# Designing a minibinder for a Bifidobacterium DUF6725 family protein

Target, a DUF6725 family protein from Bifidobacterium (possibly a single domain): MPIPREIPTGARIVARVCEGVDPSDHRMKFRDYVGHVRSWDGHTLEMTRDATANGSRPEQRVTIDVDSIVTIKPVPERPSSRP

Starting binder: SMSMEEVREELIRRYGKEKVESAISEAKRFIANPGSFSEEELYRLIEHAETLLDILNDLSDGKLSSDAEKFKNAIFGIMLRANELLLKRKLLNQ

Predicted starting complex, target first:
Amino acid sequence: MPIPREIPTGARIVARVCEGVDPSDHRMKFRDYVGHVRSWDGHTLEMTRDATANGSRPEQRVTIDVDSIVTIKPVPERPSSRP
Amino acid sequence: SMSMEEVREELIRRYGKEKVESAISEAKRFIANPGSFSEEELYRLIEHAETLLDILNDLSDGKLSSDAEKFKNAIFGIMLRANELLLKRKLLNQ
Repeated sequence: MPIPREIPTGARIVARVCEGVDPSDHRMKFRDYVGHVRSWDGHTLEMTRDATANGSRPEQRVTIDVDSIVTIKPVPERPSSRP
Repeated sequence: SMSMEEVREELIRRYGKEKVESAISEAKRFIANPGSFSEEELYRLIEHAETLLDILNDLSDGKLSSDAEKFKNAIFGIMLRANELLLKRKLLNQ
């Protein structure tokens, strides 16, 4: 699982985070965060989890430890901000 | 744990029935024929997937059934593949 050495501030990403193994069924549990990078120091990823497109949830600040990251991939900016 | 039926009902409550149905229909078409998607359709599919995953993240606090977890993983995979296809198209247009 390659973790990038550098992740630009402001980049839009999806981060899949492992939250451990469910003891009842022994499957890995994941959370998926889509949003913009605020900082990356090689150990802690800080990102703003984007608000939902329909406005039902506001943006949230999320702090993610590098050891829990399974996948980080760039995603495109939303085009829906234009009419 | 939440069953797939309960998950679907919650997705409909938060995102809307029409949008959930469109998202699932587009996801099925994407699995069958990803090459048929235009850039606009890929952006829309990614936006649907982002919203569904956002809701599914919140629901995961209450633990998801095996089928619901498979659905969540399928949506994640679709978003990644659609994003890769979009990026490849942009690179080829350079």

All structures and binding effects here are computed by a model, not measured.

## 1. E47A and L53R

The starting binder is our template, the best design so far. In its helix 3, E47 grazes target A53 and L53 grazes target D32. Mutating them to alanine and arginine is computed to be strongly unfavorable, and no reliable pose emerges. Such faint contacts explain little, though R53 may be repelled by nearby target arginines.

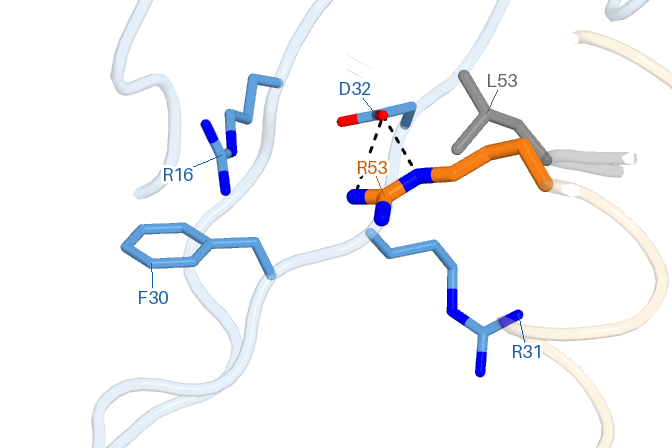
L53R near target R16, R31 and D32, with the old side chain gray, the new one orange and target residues blue. Each close-up shows one of several predicted models, with close polar atoms joined by dashes; some don't hold up in repeat predictions, and the text doesn't count them.

## 2. R14Y, E50R and L80Y

Binder R14 hydrogen-bonds to target N54 through backbone, E50 forms salt bridges with target R12 and R78, and L80 rests on target K73. The design is computed to be highly unfavorable, with no dependable pose. Placing arginine among arginines is a plausible cause, although the tyrosines may contribute.

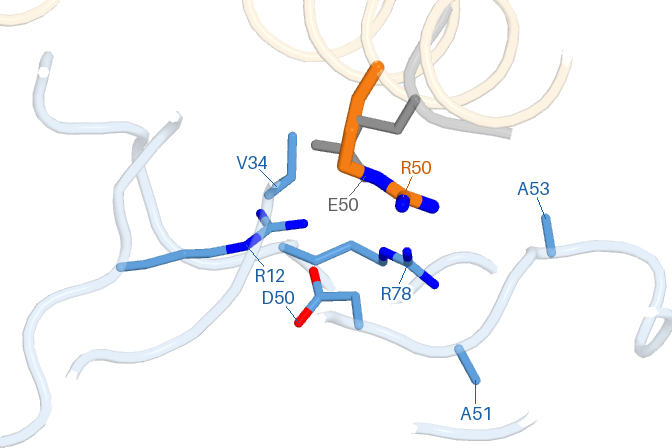
E50R with target R12, V34 and R78.

## 3. S60D, F76I and N83D

Binder S60 brushes target R31, while F76 lies against target V14, R16 and D32. Binder N83 hydrogen-bonds to the backbone of target P74. Together, the mutations are computed to be very unfavorable, and the binder cannot be placed confidently. Isoleucine lacks the broad aromatic face, and aspartate cannot donate asparagine's hydrogen bond; either could matter.

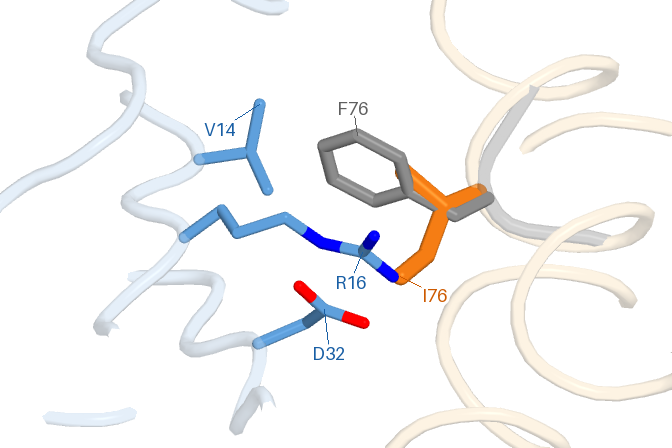
F76I on the template's pose, with target V14, R16 and D32.

## 4. M79K and L87R

In binder helix 4, M79 contacts target V14 and L87 just reaches target P74. This pair is computed to be strongly unfavorable and leaves the pose uncertain. Both mutations bring charge to a nonpolar patch, where shedding water is probably costly.

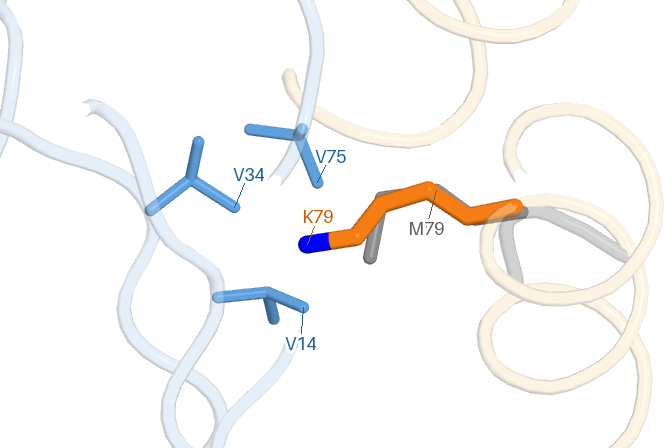
M79K on the template's pose, with target V14, V34 and V75.

## 5. Y43H, E50K and F76H

Binder Y43 lies on target P76 and P79, E50 pairs with target R12 and R78, and F76 covers target V14, R16 and D32. The combination is computed to be highly unfavorable, without a trustworthy pose. Lysine reverses a complementary charge, and the smaller, more polar histidines may pack poorly.

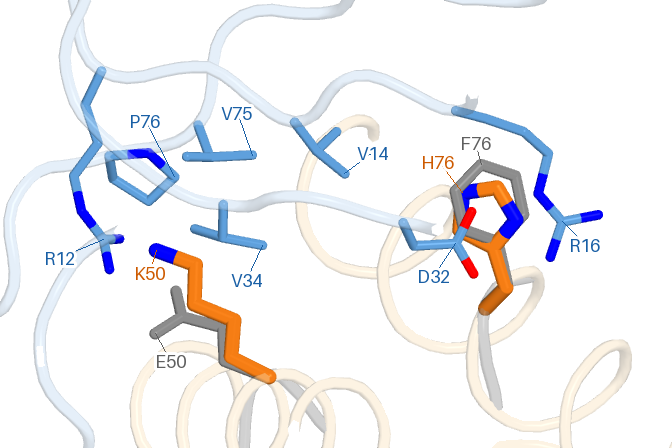
F76H and E50K on the template's pose, with target R12, V14, R16 and D32.

## 6. Y43F, E47R and K72M

Binder Y43 contacts target P76 and P79, E47 skims target A53, and K72 hydrogen-bonds to the backbone of target F30. The change is computed to be favorable, and this design becomes the template.

Binder F43 and R47 both lie against target P79, although R47 approaches the like-charged target R78. Binder M72 only grazes target R16. Elsewhere, binder L53 and N57 gain contacts with target D32, and S60 with target K29. Better packing may outweigh the repulsion, but no mutation can be credited alone.

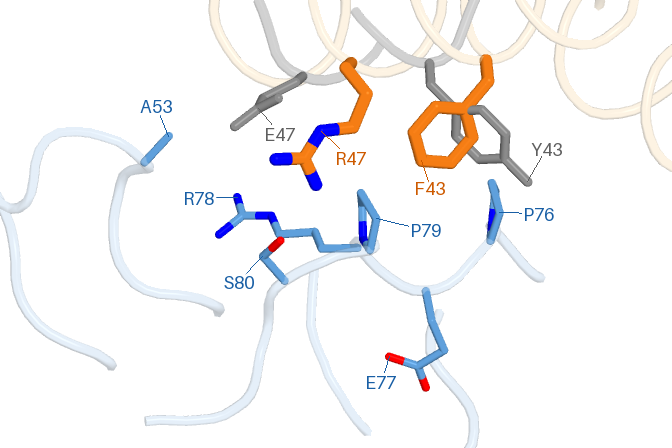
Y43F and E47R with target P76, R78 and P79.

## 7. I46A and D61E

Binder I46 rests on target P76, and D61 forms a salt bridge with target R31. Shortening the first and lengthening the second is computed to be unfavorable. Binder E61 keeps the bridge, but A46 makes no lasting contact, and S60 loses its hydrogen bond to target K29. Reduced packing on the proline is one likely cost.

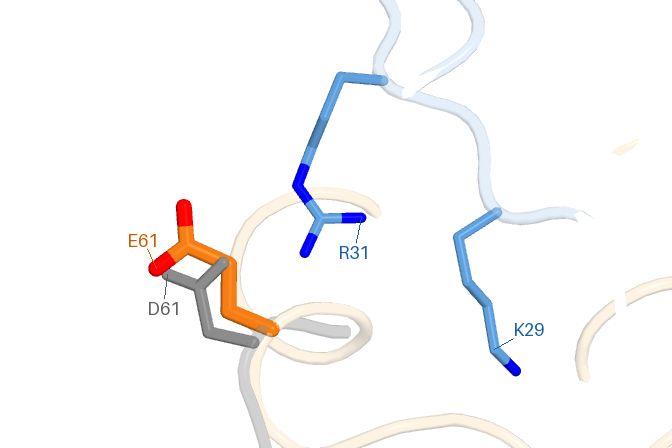
D61E with target K29 and R31.

## 8. R14Y and F76A

Binder R14 now only brushes target N54, whereas F76 presses against target R16, D32 and T71. These mutations are computed to be severely unfavorable, and no convincing pose remains. Removing the ring probably leaves a gap, though R14Y also appeared in design 2 and may share responsibility.

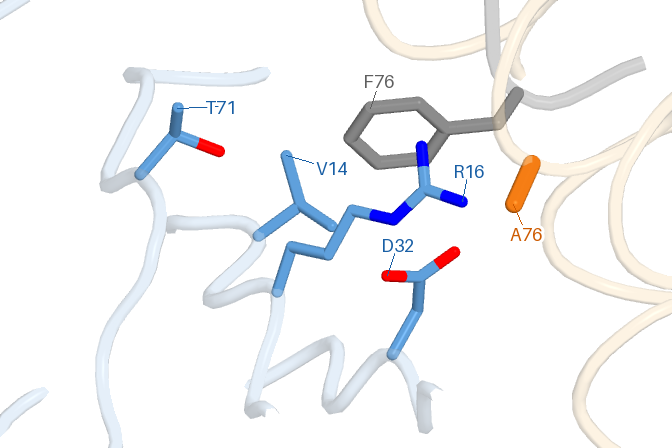
F76A with target V14, R16, D32 and T71.

## 9. E50F and S60L

Binder E50 bridges target R12 and R78, while S60 hydrogen-bonds to target K29 and R31. Making both hydrophobic is computed to be very unfavorable, with no reliable placement. Neither new side chain can pair with a charge or hydrogen-bond, and their bulk may crowd this polar surface.

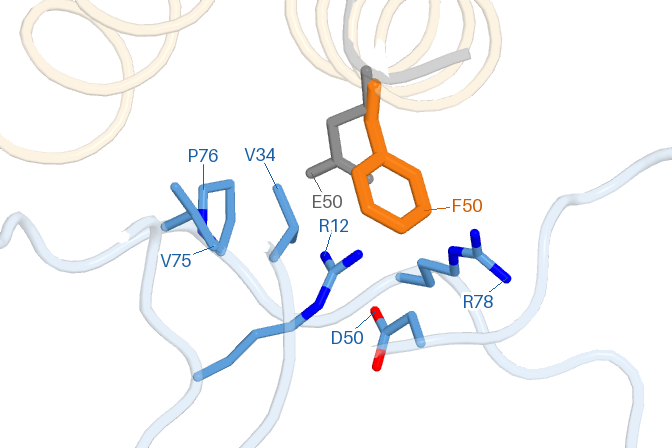
E50F with target R12, V34 and R78.

## 10. D54R and E69R

Binder D54 forms salt bridges with target R49 and R57, and E69 lightly touches target R27. The double charge reversal is computed to be strongly unfavorable. The binder adopts a different pose, with R54 pairing with target E6 and R69 contacting target G10. Repulsion from the arginine-rich original site probably displaces it.

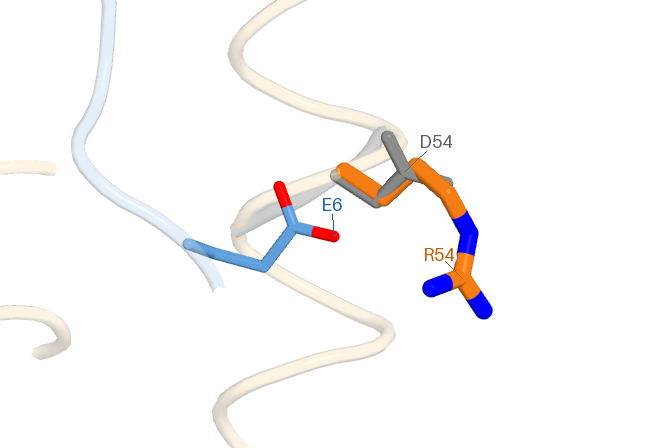
D54R near target E6, with the template laid onto the variant's pose.

## 11. D54M and L80I

Besides pairing with target R49 and R57, binder D54 contacts target T52; binder L80 lies on target K73. The result is computed to be highly unfavorable. Binder M54 and I80 retain the packing on target T52 and K73, respectively, but the salt bridges vanish. That points to the missing carboxylate, without excluding an effect of isoleucine.

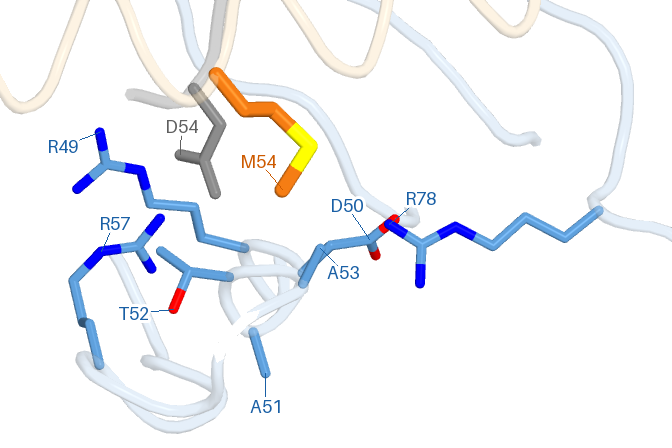
D54M with target R49, T52 and R57.

## 12. M79Y and L80M

Binder M79 sits against target V14, and its neighbor L80 against target K73. Replacing them is computed to be favorable, so the template takes both mutations. Binder Y79 spreads across target V14, V34 and V75, while M80 reaches target T71 as well as K73. A wide ring and a flexible chain seem to cover these strands more fully.

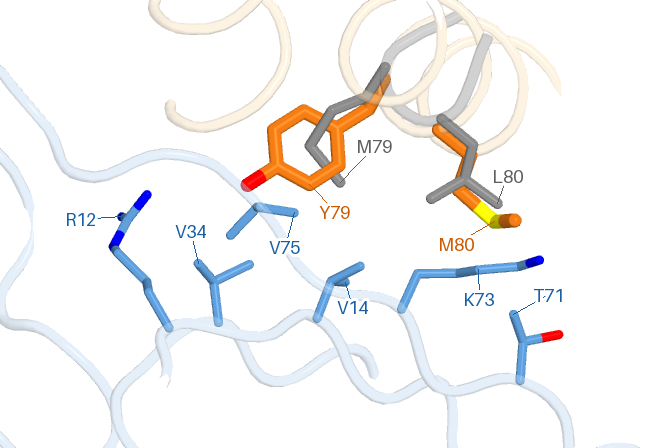
M79Y and L80M with target V14, V34, T71, K73 and V75.

## 13. E50Q and D54N

Binder E50 pairs with target R12 and R78, though it lies near target D50, and binder D54 pairs with target R57. Converting both acids to amides is computed to be strongly unfavorable, and the pose becomes unreliable. Because the shapes hardly change, negative charge appears necessary at one or both positions.

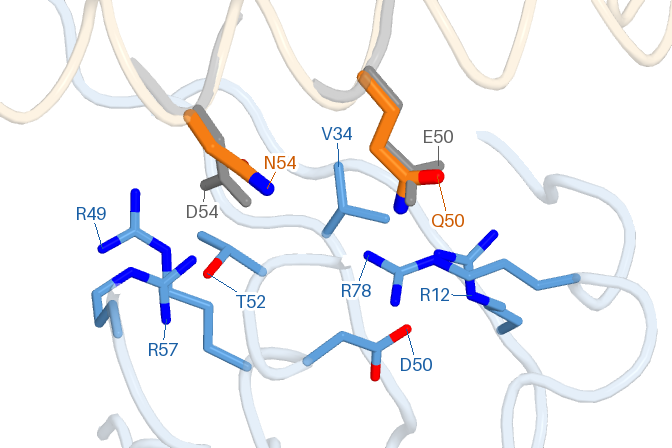
D54N and E50Q on the template's pose, with target R12, R49, R57 and R78.

## 14. H48D and K90M

Neither binder H48 nor K90 touches the target consistently. The pair is computed to be favorable and is carried into the template. Binder D48 makes no steady contact, M90 grazes target P76, and L87 gains packing on target V75. Binder E50 also loses its close approach to target D50. Extra nonpolar contact may help, as may a more negative binder facing a basic surface.

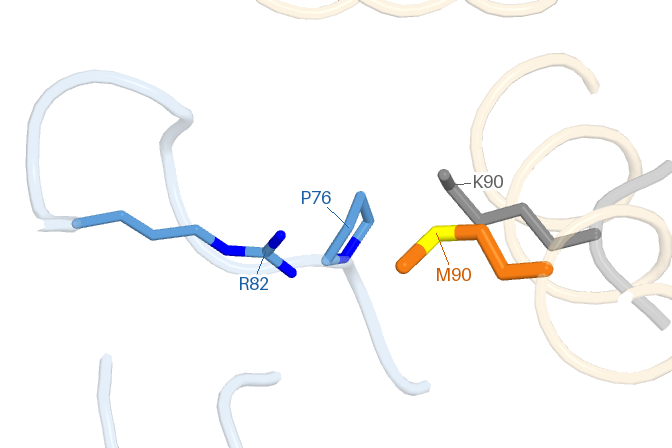
K90M with target P76 and R82.

## 15. S1G, D67E and E84D

Binder S1 is at the N-terminus and D67 and E84 are in helix 4, all without stable target contacts. These small changes are computed to be unfavorable. Binder D84 gains a salt bridge with target K73, so the contacts do not explain the outcome. Aspartate's lower helix propensity is one possibility.

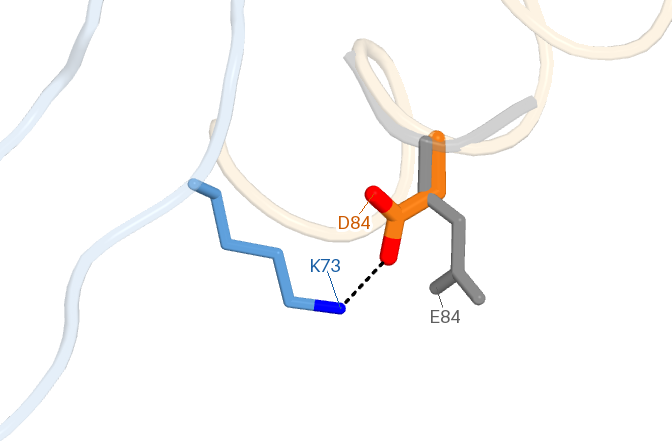
E84D with target K73.

## 16. V7L and R44E

Binder V7, in helix 1, and R44, in helix 3, make no persistent target contacts. Their mutation is computed to be roughly neutral, and the template stays. Neither replacement engages the target, which may explain the tolerance. Binder D54 loses its bridge to target R49 without evident cost.

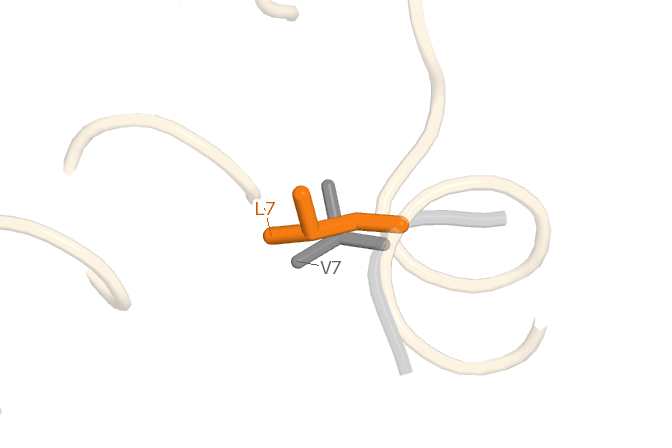
V7L, with no target residue close enough to draw.

## 17. S1G and E84D

These mutations revisit binder S1 and E84, which lack steady target contacts, while leaving D67 intact. The design is computed to be unfavorable. Binder D84 again pairs with target K73. The penalty therefore does not require D67E, and an added salt bridge does not guarantee better predicted binding.

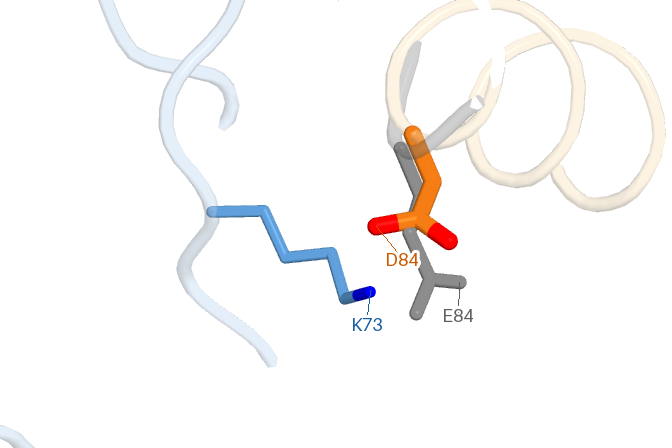
E84D beside target K73.

## 18. D61N, E69D and L86Y

Binder D61 and E69 form salt bridges with target R31 and R27, respectively, and L86 rests on target P76. The overall effect is computed to be about neutral, leaving the template unchanged. Binder N61 hydrogen-bonds to target R31, D69 keeps its bridge, and Y86 keeps the proline contact. Each substitution seems to preserve enough of the original interaction.

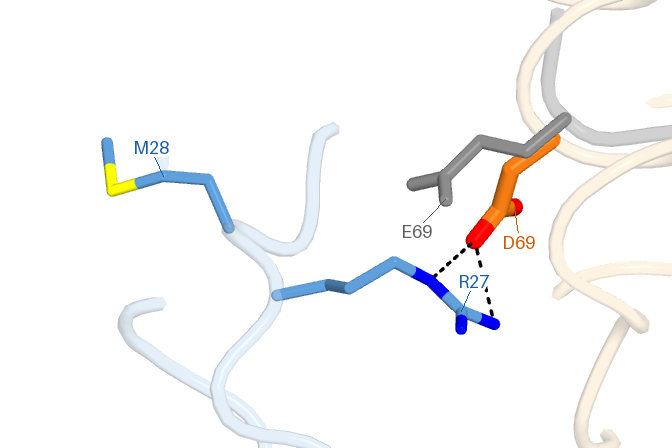
E69D with target R27 and M28.

## What the target wants

Design 14 is the best overall, combining Y43F, E47R, H48D, K72M, M79Y, L80M and K90M. Relative to the start, it is computed to be strongly favorable, with a confidently predicted interface.

Final binder: SMSMEEVREELIRRYGKEKVESAISEAKRFIANPGSFSEEELFRLIRDAETLLDILNDLSDGKLSSDAEKFMNAIFGIYMRANELLLKRMLLNQ

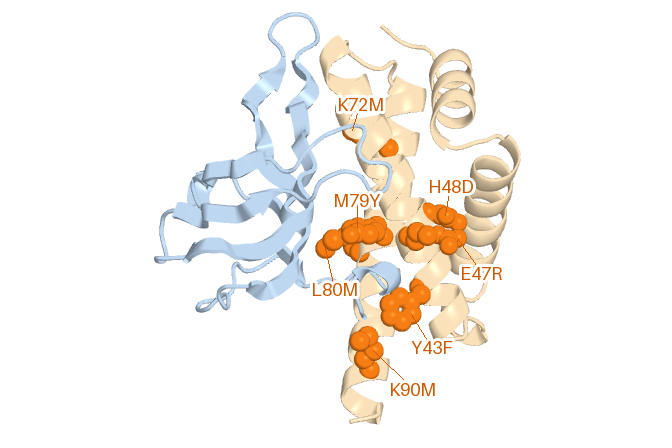
The final complex, with the target pale blue, the binder pale orange and mutated side chains as orange spheres.

The predictions favor acids on binder helix 3: E50 facing target R12 and R78, and D54 facing target R57 and R49. Binder N57 hydrogen-bonds to target R31 and D32, and N73 to target R16. Position 61 appears to accept a neutral hydrogen-bonding residue, and position 69 either acid.

For packing, they favor aromatic binder residues: F76 against target R16, D32 and T71, Y79 over target V14, V34 and V75, and F43 on target P79. Binder M80 covers target T71 and K73, while N83, L86 and L87 meet the target's P74–P76 stretch.

The predictions argue against neutralizing or reversing binder E50 and D54, shrinking F76 or I46, and placing positive charge at 79 and 87. Since every design changes several residues, these preferences for individual positions remain inferences.